The target was a phosphoribosyltransferase from the Parcubacteria group, possibly a single domain of it. Its site combined helices and loops, with hydrophobic side chains lying among polar ones.

Target sequence: MNIQTNRLINSLAKQVIHLEQPIHVLAICSGGKTVGRHIHKYLKNKGIKSSYFEVWTNIVNGKAEVWKSNFKKKHYVGTALIAEDVIWNGGSVNATKKILKQMKSKKPYVAVILDCNHKADFAVFR

Starting nanobody (VHH): QVQLVESGGGPVEAGGSLRLSCAASGRTSGISIMAWFRQAPGKEREFLSVLIWSDGSTSIADSVKGRFTMSRDPAKITVYLQMNGLKPEDTAVYYCAAKLADSRFTYSFLRGLNDWGQGTQVTVSS

The predicted pose of the binder on its target:
Amino acid sequence: MNIQTNRLINSLAKQVIHLEQPIHVLAICSGGKTVGRHIHKYLKNKGIKSSYFEVWTNIVNGKAEVWKSNFKKKHYVGTALIAEDVIWNGGSVNATKKILKQMKSKKPYVAVILDCNHKADFAVFR
Amino acid sequence: QVQLVESGGGPVEAGGSLRLSCAASGRTSGISIMAWFRQAPGKEREFLSVLIWSDGSTSIADSVKGRFTMSRDPAKITVYLQMNGLKPEDTAVYYCAAKLADSRFTYSFLRGLNDWGQGTQVTVSS
Repeated sequence: MNIQTNRLINSLAKQVIHLEQPIHVLAICSGGKTVGRHIHKYLKNKGIKSSYFEVWTNIVNGKAEVWKSNFKKKHYVGTALIAEDVIWNGGSVNATKKILKQMKSKKPYVAVILDCNHKADFAVFR
Repeated sequence: QVQLVESGGGPVEAGGSLRLSCAASGRTSGISIMAWFRQAPGKEREFLSVLIWSDGSTSIADSVKGRFTMSRDPAKITVYLQMNGLKPEDTAVYYCAAKLADSRFTYSFLRGLNDWGQGTQVTVSS
């Protein structure tokens, strides 16, 4: 049971271990928190330089906007990896990408458990 | 907090049709997504379809597109999987899953078999 959840997220984490280090995991909270924390723990256990951050979004006038995040300019070196549990149209992910672009970060990668609509770079189910 | 009960499976001849149901009960007010999966003997769990609760939009996996469709009855908090043109390779246990808007409860399919129901068996004879 907990073993099955770990296996699903490990399957996702294995897909990202080759990205340019350090790998900055940005969890789209709150749904992506478990996924992001687990990926980060997996990377650390493999000796891969990584960090963990949280991004909080809400709906403003029908669009997702970032209202809180602890990811800052000094972290844009390396790879930004956005983690979420399920992606459909990607509103929260797109809002997060806008923040990263304003920080002149490289194009981020997107990892999810369920990719409903072919929006993620890495997924367990699609 | 949310209970999902699949039904409508059974034996069916190749080329035939079945309609599966998944009724949600308990704390259903936060359901944002419902999805169908299946697992055939000796195979990994496979994503089939997803429905966005707010507007009823659906996406169907390529492997079953054209044969399977997903719909809902919002009054009964129930989703359906209409399966047409059934083939022996569709033989599997079929499961439904839900994501709640409160992300603390979004991972029924991630928490392993404890959160997945017993499913409903579909057996397609040749």

All structures and effects on binding described here were computed, and none was measured in a laboratory. Numbering runs sequentially along each chain, without an antibody scheme, and residues belong to the binder unless marked as the target's.

Initially, Val50, Ile52, Ser57 and Ser59 of CDR2 gathered around target Trp88, while Ile33 of CDR1 met target Val86. In CDR3, Lys99 formed a salt bridge with target Asp85, and Phe109 and Leu110 leaned on target Ile113.

The first variant, Ser59Trp with Leu110Tyr and Arg111Ser, ranked far worse than the start. Ser59 had hydrogen-bonded to the backbone of target Cys116, Leu110 had touched target Thr5 and Ile113, and Arg111 had lacked a steady partner. The two large rings may have crowded the interface, but no reliable pose emerged to show it.

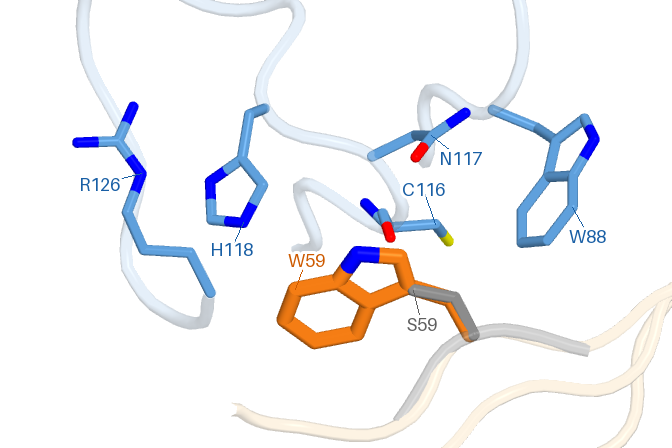
Ser59Trp is overlaid on the earlier pose near target Trp88 and Cys116, with the old side chain gray, the new one orange and target residues blue. Here and below, any dashes link polar atoms that lie close in one sampled model; the text follows the consensus of the predictions, so the two can differ.

Ile33Met with Asn114Gly ranked better and became the incumbent, the design on which further edits were made. Methionine kept the contact with target Val86. In CDR3, Gly114 made a backbone hydrogen bond to target Asn2, where asparagine had made no lasting contact, and Leu110 gained target Val35. Glycine's flexibility may have let the loop settle, though neither edit was tested alone.

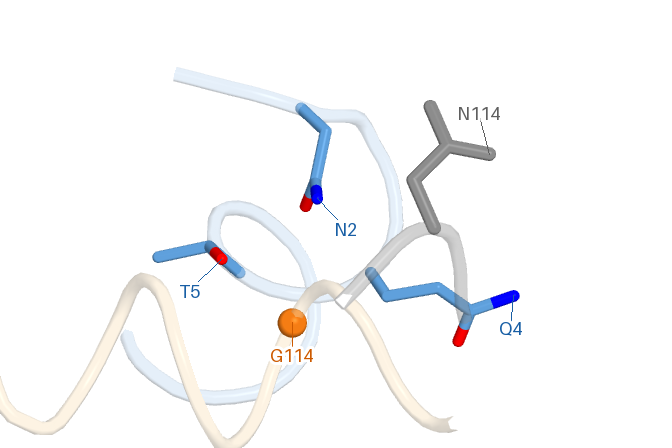
Asn114Gly is overlaid near target Asn2, Gln4 and Thr5.

Combining Ile52Phe, Lys99Gln and Leu110Trp gave a variant that ranked far worse. It could not be placed confidently. Neutral glutamine could not preserve the salt bridge to target Asp85, and larger rings replaced side chains resting on target Trp88 and Ile113, so any of the three could have contributed.

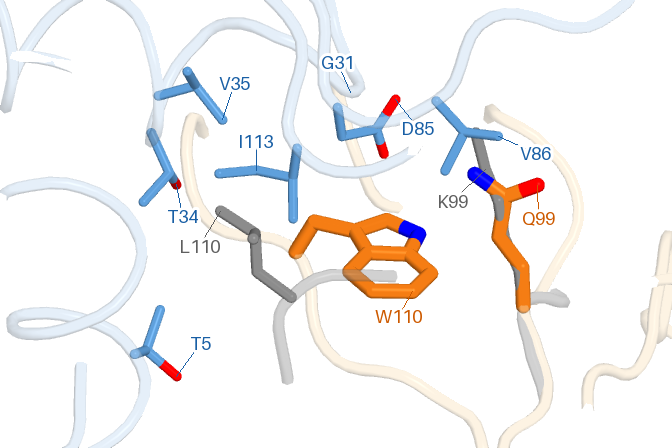
Leu110Trp and Lys99Gln are overlaid on the earlier pose near target Thr5, Asp85 and Ile113.

Ile52Leu with Leu110Trp ranked worse. Leu52 still lay against target Trp88, but position 110 left target Thr5, Thr34, Val35 and Ile113, instead hydrogen-bonding to target Asp85 and touching target Val86 and Leu114. The pose shifted and Phe109 lost those last two partners, suggesting that tryptophan found room at its neighbour's expense.

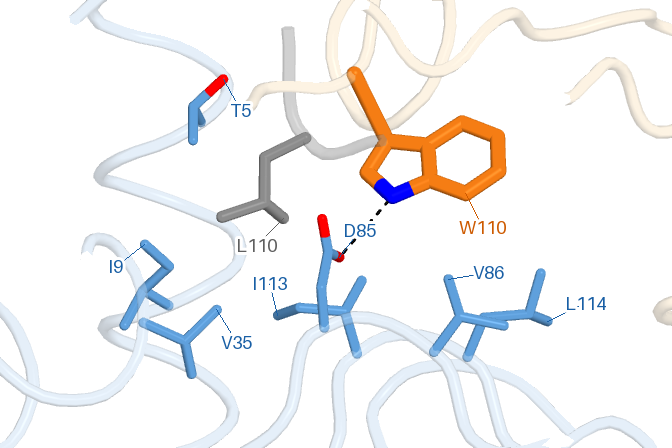
Leu110Trp is shown with target Thr5, Asp85, Val86 and Leu114.

Paired with Leu113Phe, Leu110Trp ranked far worse. Tryptophan now touched target Thr5, Leu8 and Ile113, but lacked leucine's backbone hydrogen bond to target Thr5 and its contacts with target Thr34 and Val35. Phe113 found no steady partner, whereas Leu113 had grazed target Ile113.

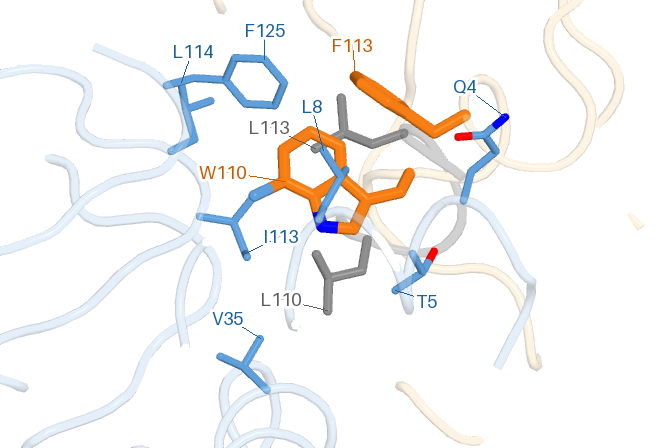
Leu110Trp and Leu113Phe appear beside target Thr5, Leu8 and Ile113.

Ser59Ala with Ser108Arg ranked worse. Alanine stayed against target Trp88 but, having no hydroxyl, gave up hydrogen bonds to target Cys116 and Asn117, a plausible cost. Arg108 lost serine's faint contacts with target Gly31 and Asp85, and Leu110 slipped off target Thr34 and Val35.

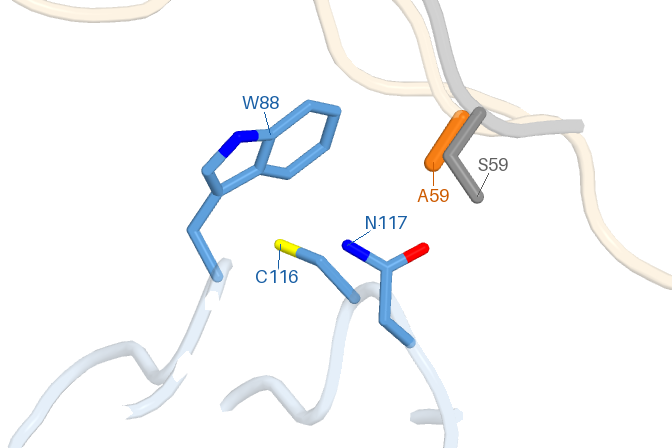
Ser59Ala is shown with target Trp88, Cys116 and Asn117.

Val50Gly with Ile52Leu ranked better, and both edits were carried forward. Valine had pressed on target Trp88 and Cys116; glycine only brushed the tryptophan, while Leu52 maintained contact with it. Met33 now reached target Trp88, and Ser59 packed against target Cys116, although hydrogen bonds to target Asn117 and Asn2 disappeared. Removing a branched side chain may have let its neighbours close in.

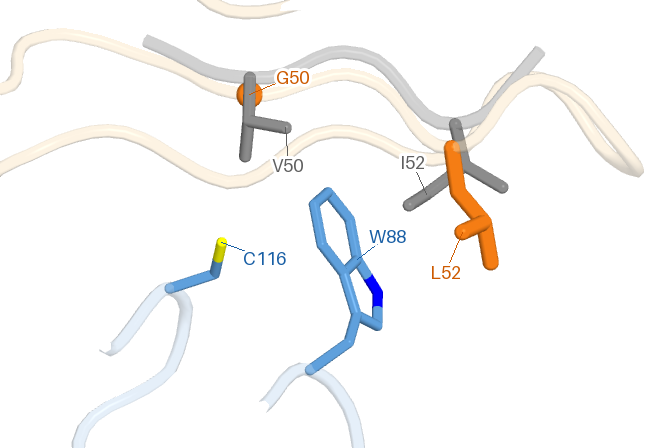
Val50Gly and Ile52Leu appear beside target Trp88 and Cys116.

Leu113Tyr with Gly114Ala ranked about level with the incumbent, which stayed. Position 113 traded packing against target Phe125 for a glancing contact with target Gln4, which position 114 stopped touching. This end of CDR3 seemed to tolerate some change.

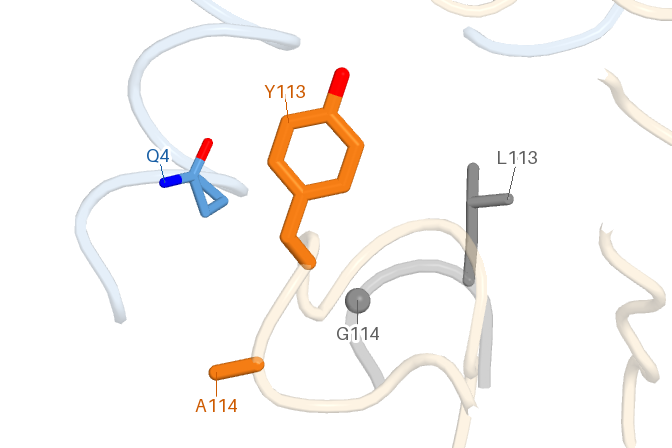
Leu113Tyr and Gly114Ala are overlaid near target Gln4.

The variant carrying Ser57Arg and Leu110Tyr ranked worse. Arginine, like serine, only skimmed target Trp88. Tyrosine rested on target Thr5 rather than target Ile113, and Phe109 lost target Val86. As with tryptophan, a rigid ring apparently fitted this spot less well than leucine.

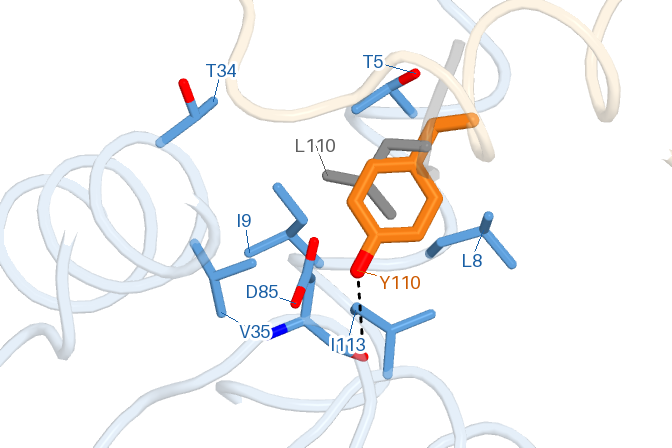
Leu110Tyr is shown with target Thr5, Val35 and Ile113.

Together, Leu52Val, Leu113Trp and Gly114Asn ranked far worse. These edits shortened a side chain on target Trp88, enlarged one on target Phe125 and removed the flexible glycine. Without a dependable pose, the contacts could not identify the cause.

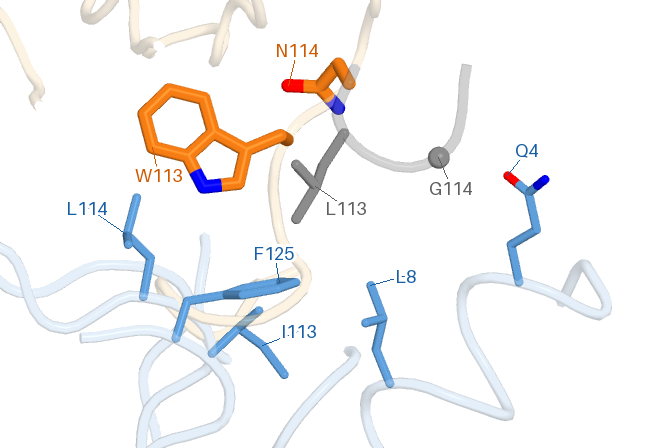
Leu113Trp and Gly114Asn are overlaid on the earlier pose near target Gln4 and Phe125.

Met33Tyr with Lys99Asn also ranked far worse. Tyrosine kept target Trp88 and reached target Leu114 and Cys116, but left target Val86. Short, neutral asparagine hardly reached target Asp85 or Val86. Losing the salt bridge and both contacts with that valine probably outweighed the new packing.

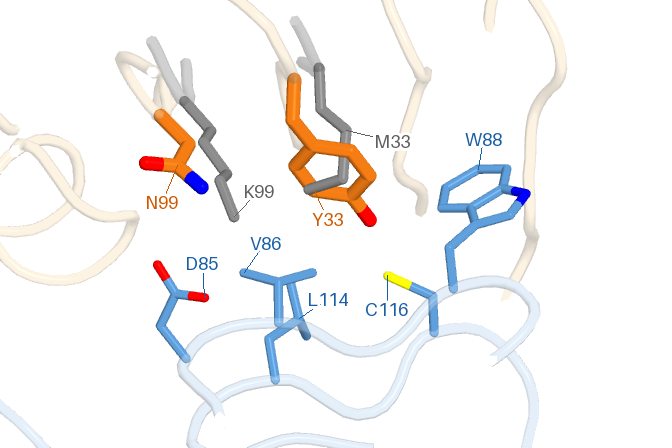
Met33Tyr and Lys99Asn appear with target Asp85, Val86 and Trp88.

Phe105Thr, Thr106Asp and Arg111Gln, all in CDR3, ranked better and gave the new incumbent. None of the old side chains had held a steady contact. Thr105 now grazed target Ser30, Gln111 brushed target Asn2 and Thr5, and Asp106 remained unpartnered. The backbone of Leu110 regained its hydrogen bond to target Thr5, so the benefit may have come indirectly, through loop shape.

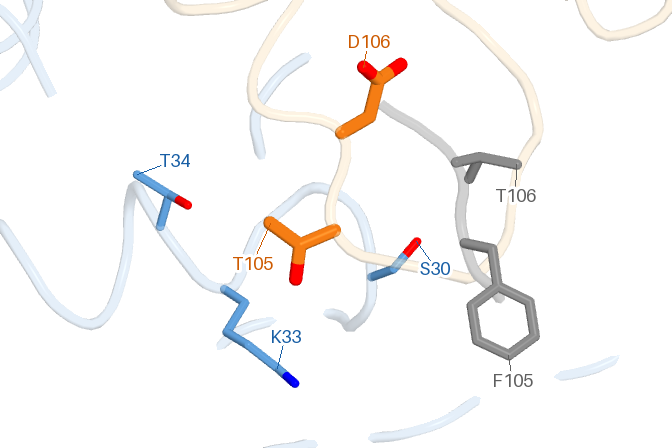
Thr106Asp and Phe105Thr are overlaid near target Ser30, Lys33 and Thr34.

Lys99Ser with Phe109Asn ranked far worse. Serine lost the salt bridge to target Asp85, and asparagine lost the ring's packing against target Val86 and Leu114. Leu110 also let go of target Thr5, Thr34 and Val35, suggesting that these CDR3 contacts supported one another.

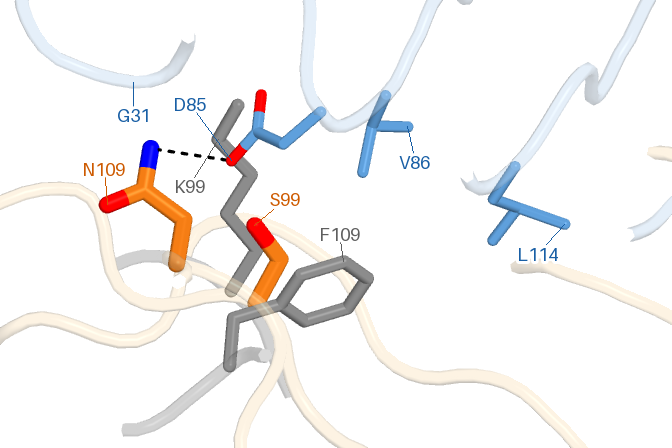
Phe109Asn and Lys99Ser are shown with target Asp85, Val86 and Leu114.

With Met33Tyr and Asp102Tyr, the design ranked worse. Tyr33 held target Trp88 but again missed target Val86, and Tyr102 lost aspartate's light touch on target Ser30. Flexible methionine seemed better suited than tyrosine to spanning two hydrophobic partners.

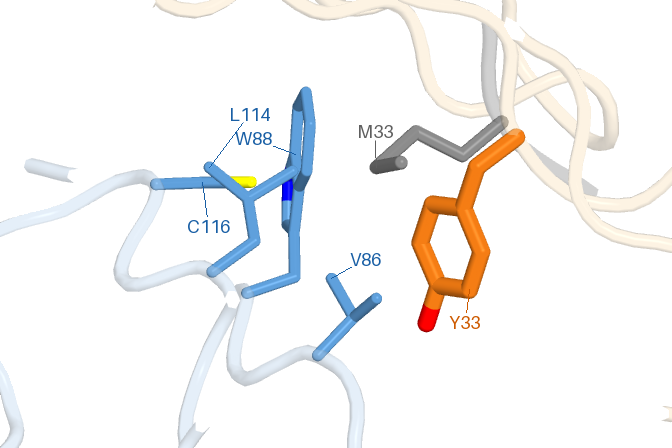
Met33Tyr appears beside target Val86 and Trp88.

Leu52Ala with Gly114Ser ranked about the same and was not kept. Alanine still met target Trp88. Serine turned glycine's faint contacts into packing against target Gln4, Thr5 and Leu8 and hydrogen bonds to target Thr5, while Leu110 lost its own bond to that threonine. Gains and losses may have cancelled.

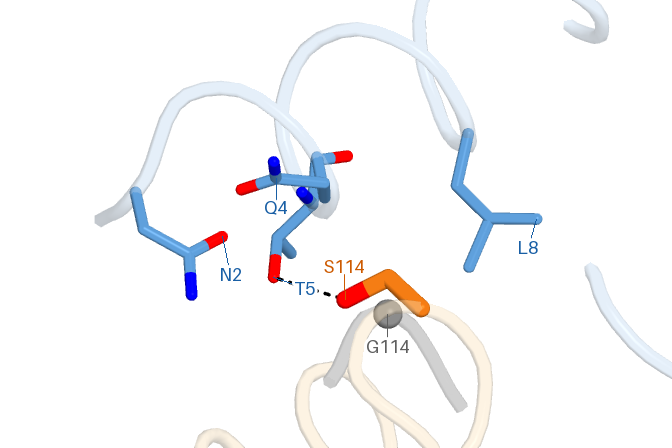
Gly114Ser is shown with target Gln4, Thr5 and Leu8.

Gly50Val with Ser103Arg ranked worse. The restored valine regained target Trp88 and Cys116, but Ser59 lost its packing against that cysteine and framework Phe37 lost target Leu114. This fitted the idea that glycine made room for others, although Arg103 also dropped a slight contact with target Ser30.

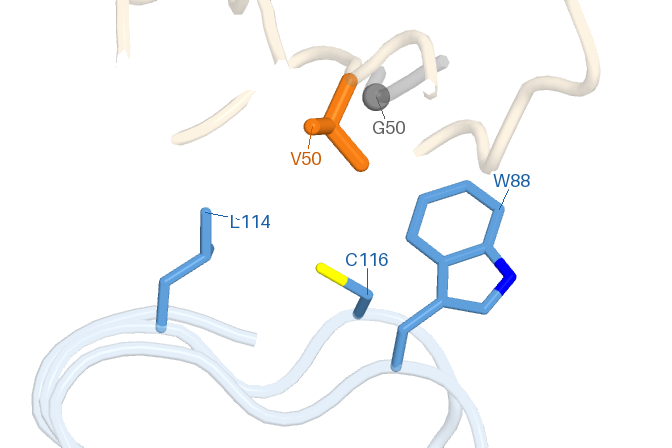
Gly50Val appears with target Trp88, Leu114 and Cys116.

The combination of Leu51Ala, Ser57Thr and Asp115Leu ranked worse. Positions 51 and 57 still skimmed target Trp88, and position 115 kept a faint contact with target Asn2 while losing target Gln4. Phe37 lost target Leu114, but these small changes did not clearly explain the result.

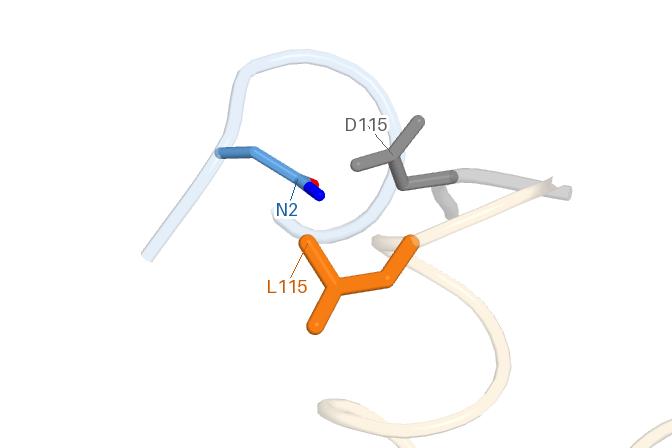
Asp115Leu is shown beside target Asn2.

The best design overall carried Ile33Met, Val50Gly, Ile52Leu, Phe105Thr, Thr106Asp, Arg111Gln and Asn114Gly. It ranked far better than the start, and its interface was predicted with confidence.

Final sequence: QVQLVESGGGPVEAGGSLRLSCAASGRTSGISMMAWFRQAPGKEREFLSGLLWSDGSTSIADSVKGRFTMSRDPAKITVYLQMNGLKPEDTAVYYCAAKLADSRTDYSFLQGLGDWGQGTQVTVSS

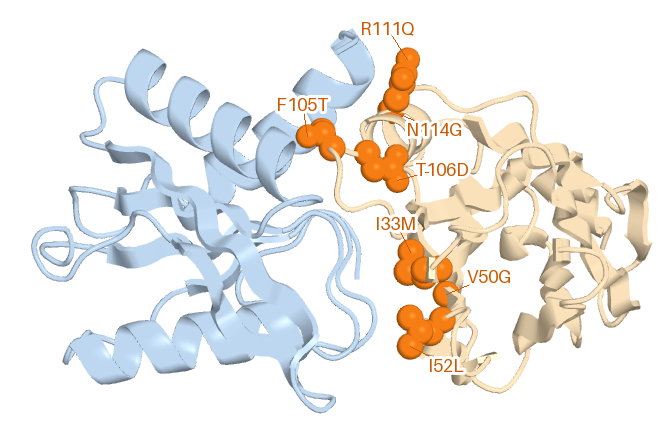
The whole final complex shows the target in pale blue and the binder in pale orange, with side chains that differ from the start as orange spheres.

For this target, the predictions favored a long, positive Lys99 against target Asp85, supported by hydrophobic contacts: flexible Met33 across target Val86 and Trp88, aromatic Phe109 on target Val86 and Leu114, and aliphatic Leu110 among target Thr34, Val35 and Ile113, its backbone bonded to target Thr5. Around target Trp88 they favored glycine at 50, an aliphatic residue at 52 and a serine at 59 that could bond to the backbone of target Cys116. Framework Phe37, Arg45 and Phe47, with Leu113, covered the patch around target Leu114 and Phe125, and small residues suited position 114.

The predictions disfavored variants with aromatic rings at 33 or 110, neutral residues at 99, a small polar residue at 109, replacements for Ser59, or arginine at 57, 103 or 108. Because edits always came in groups, each of these preferences remained an inference from combinations.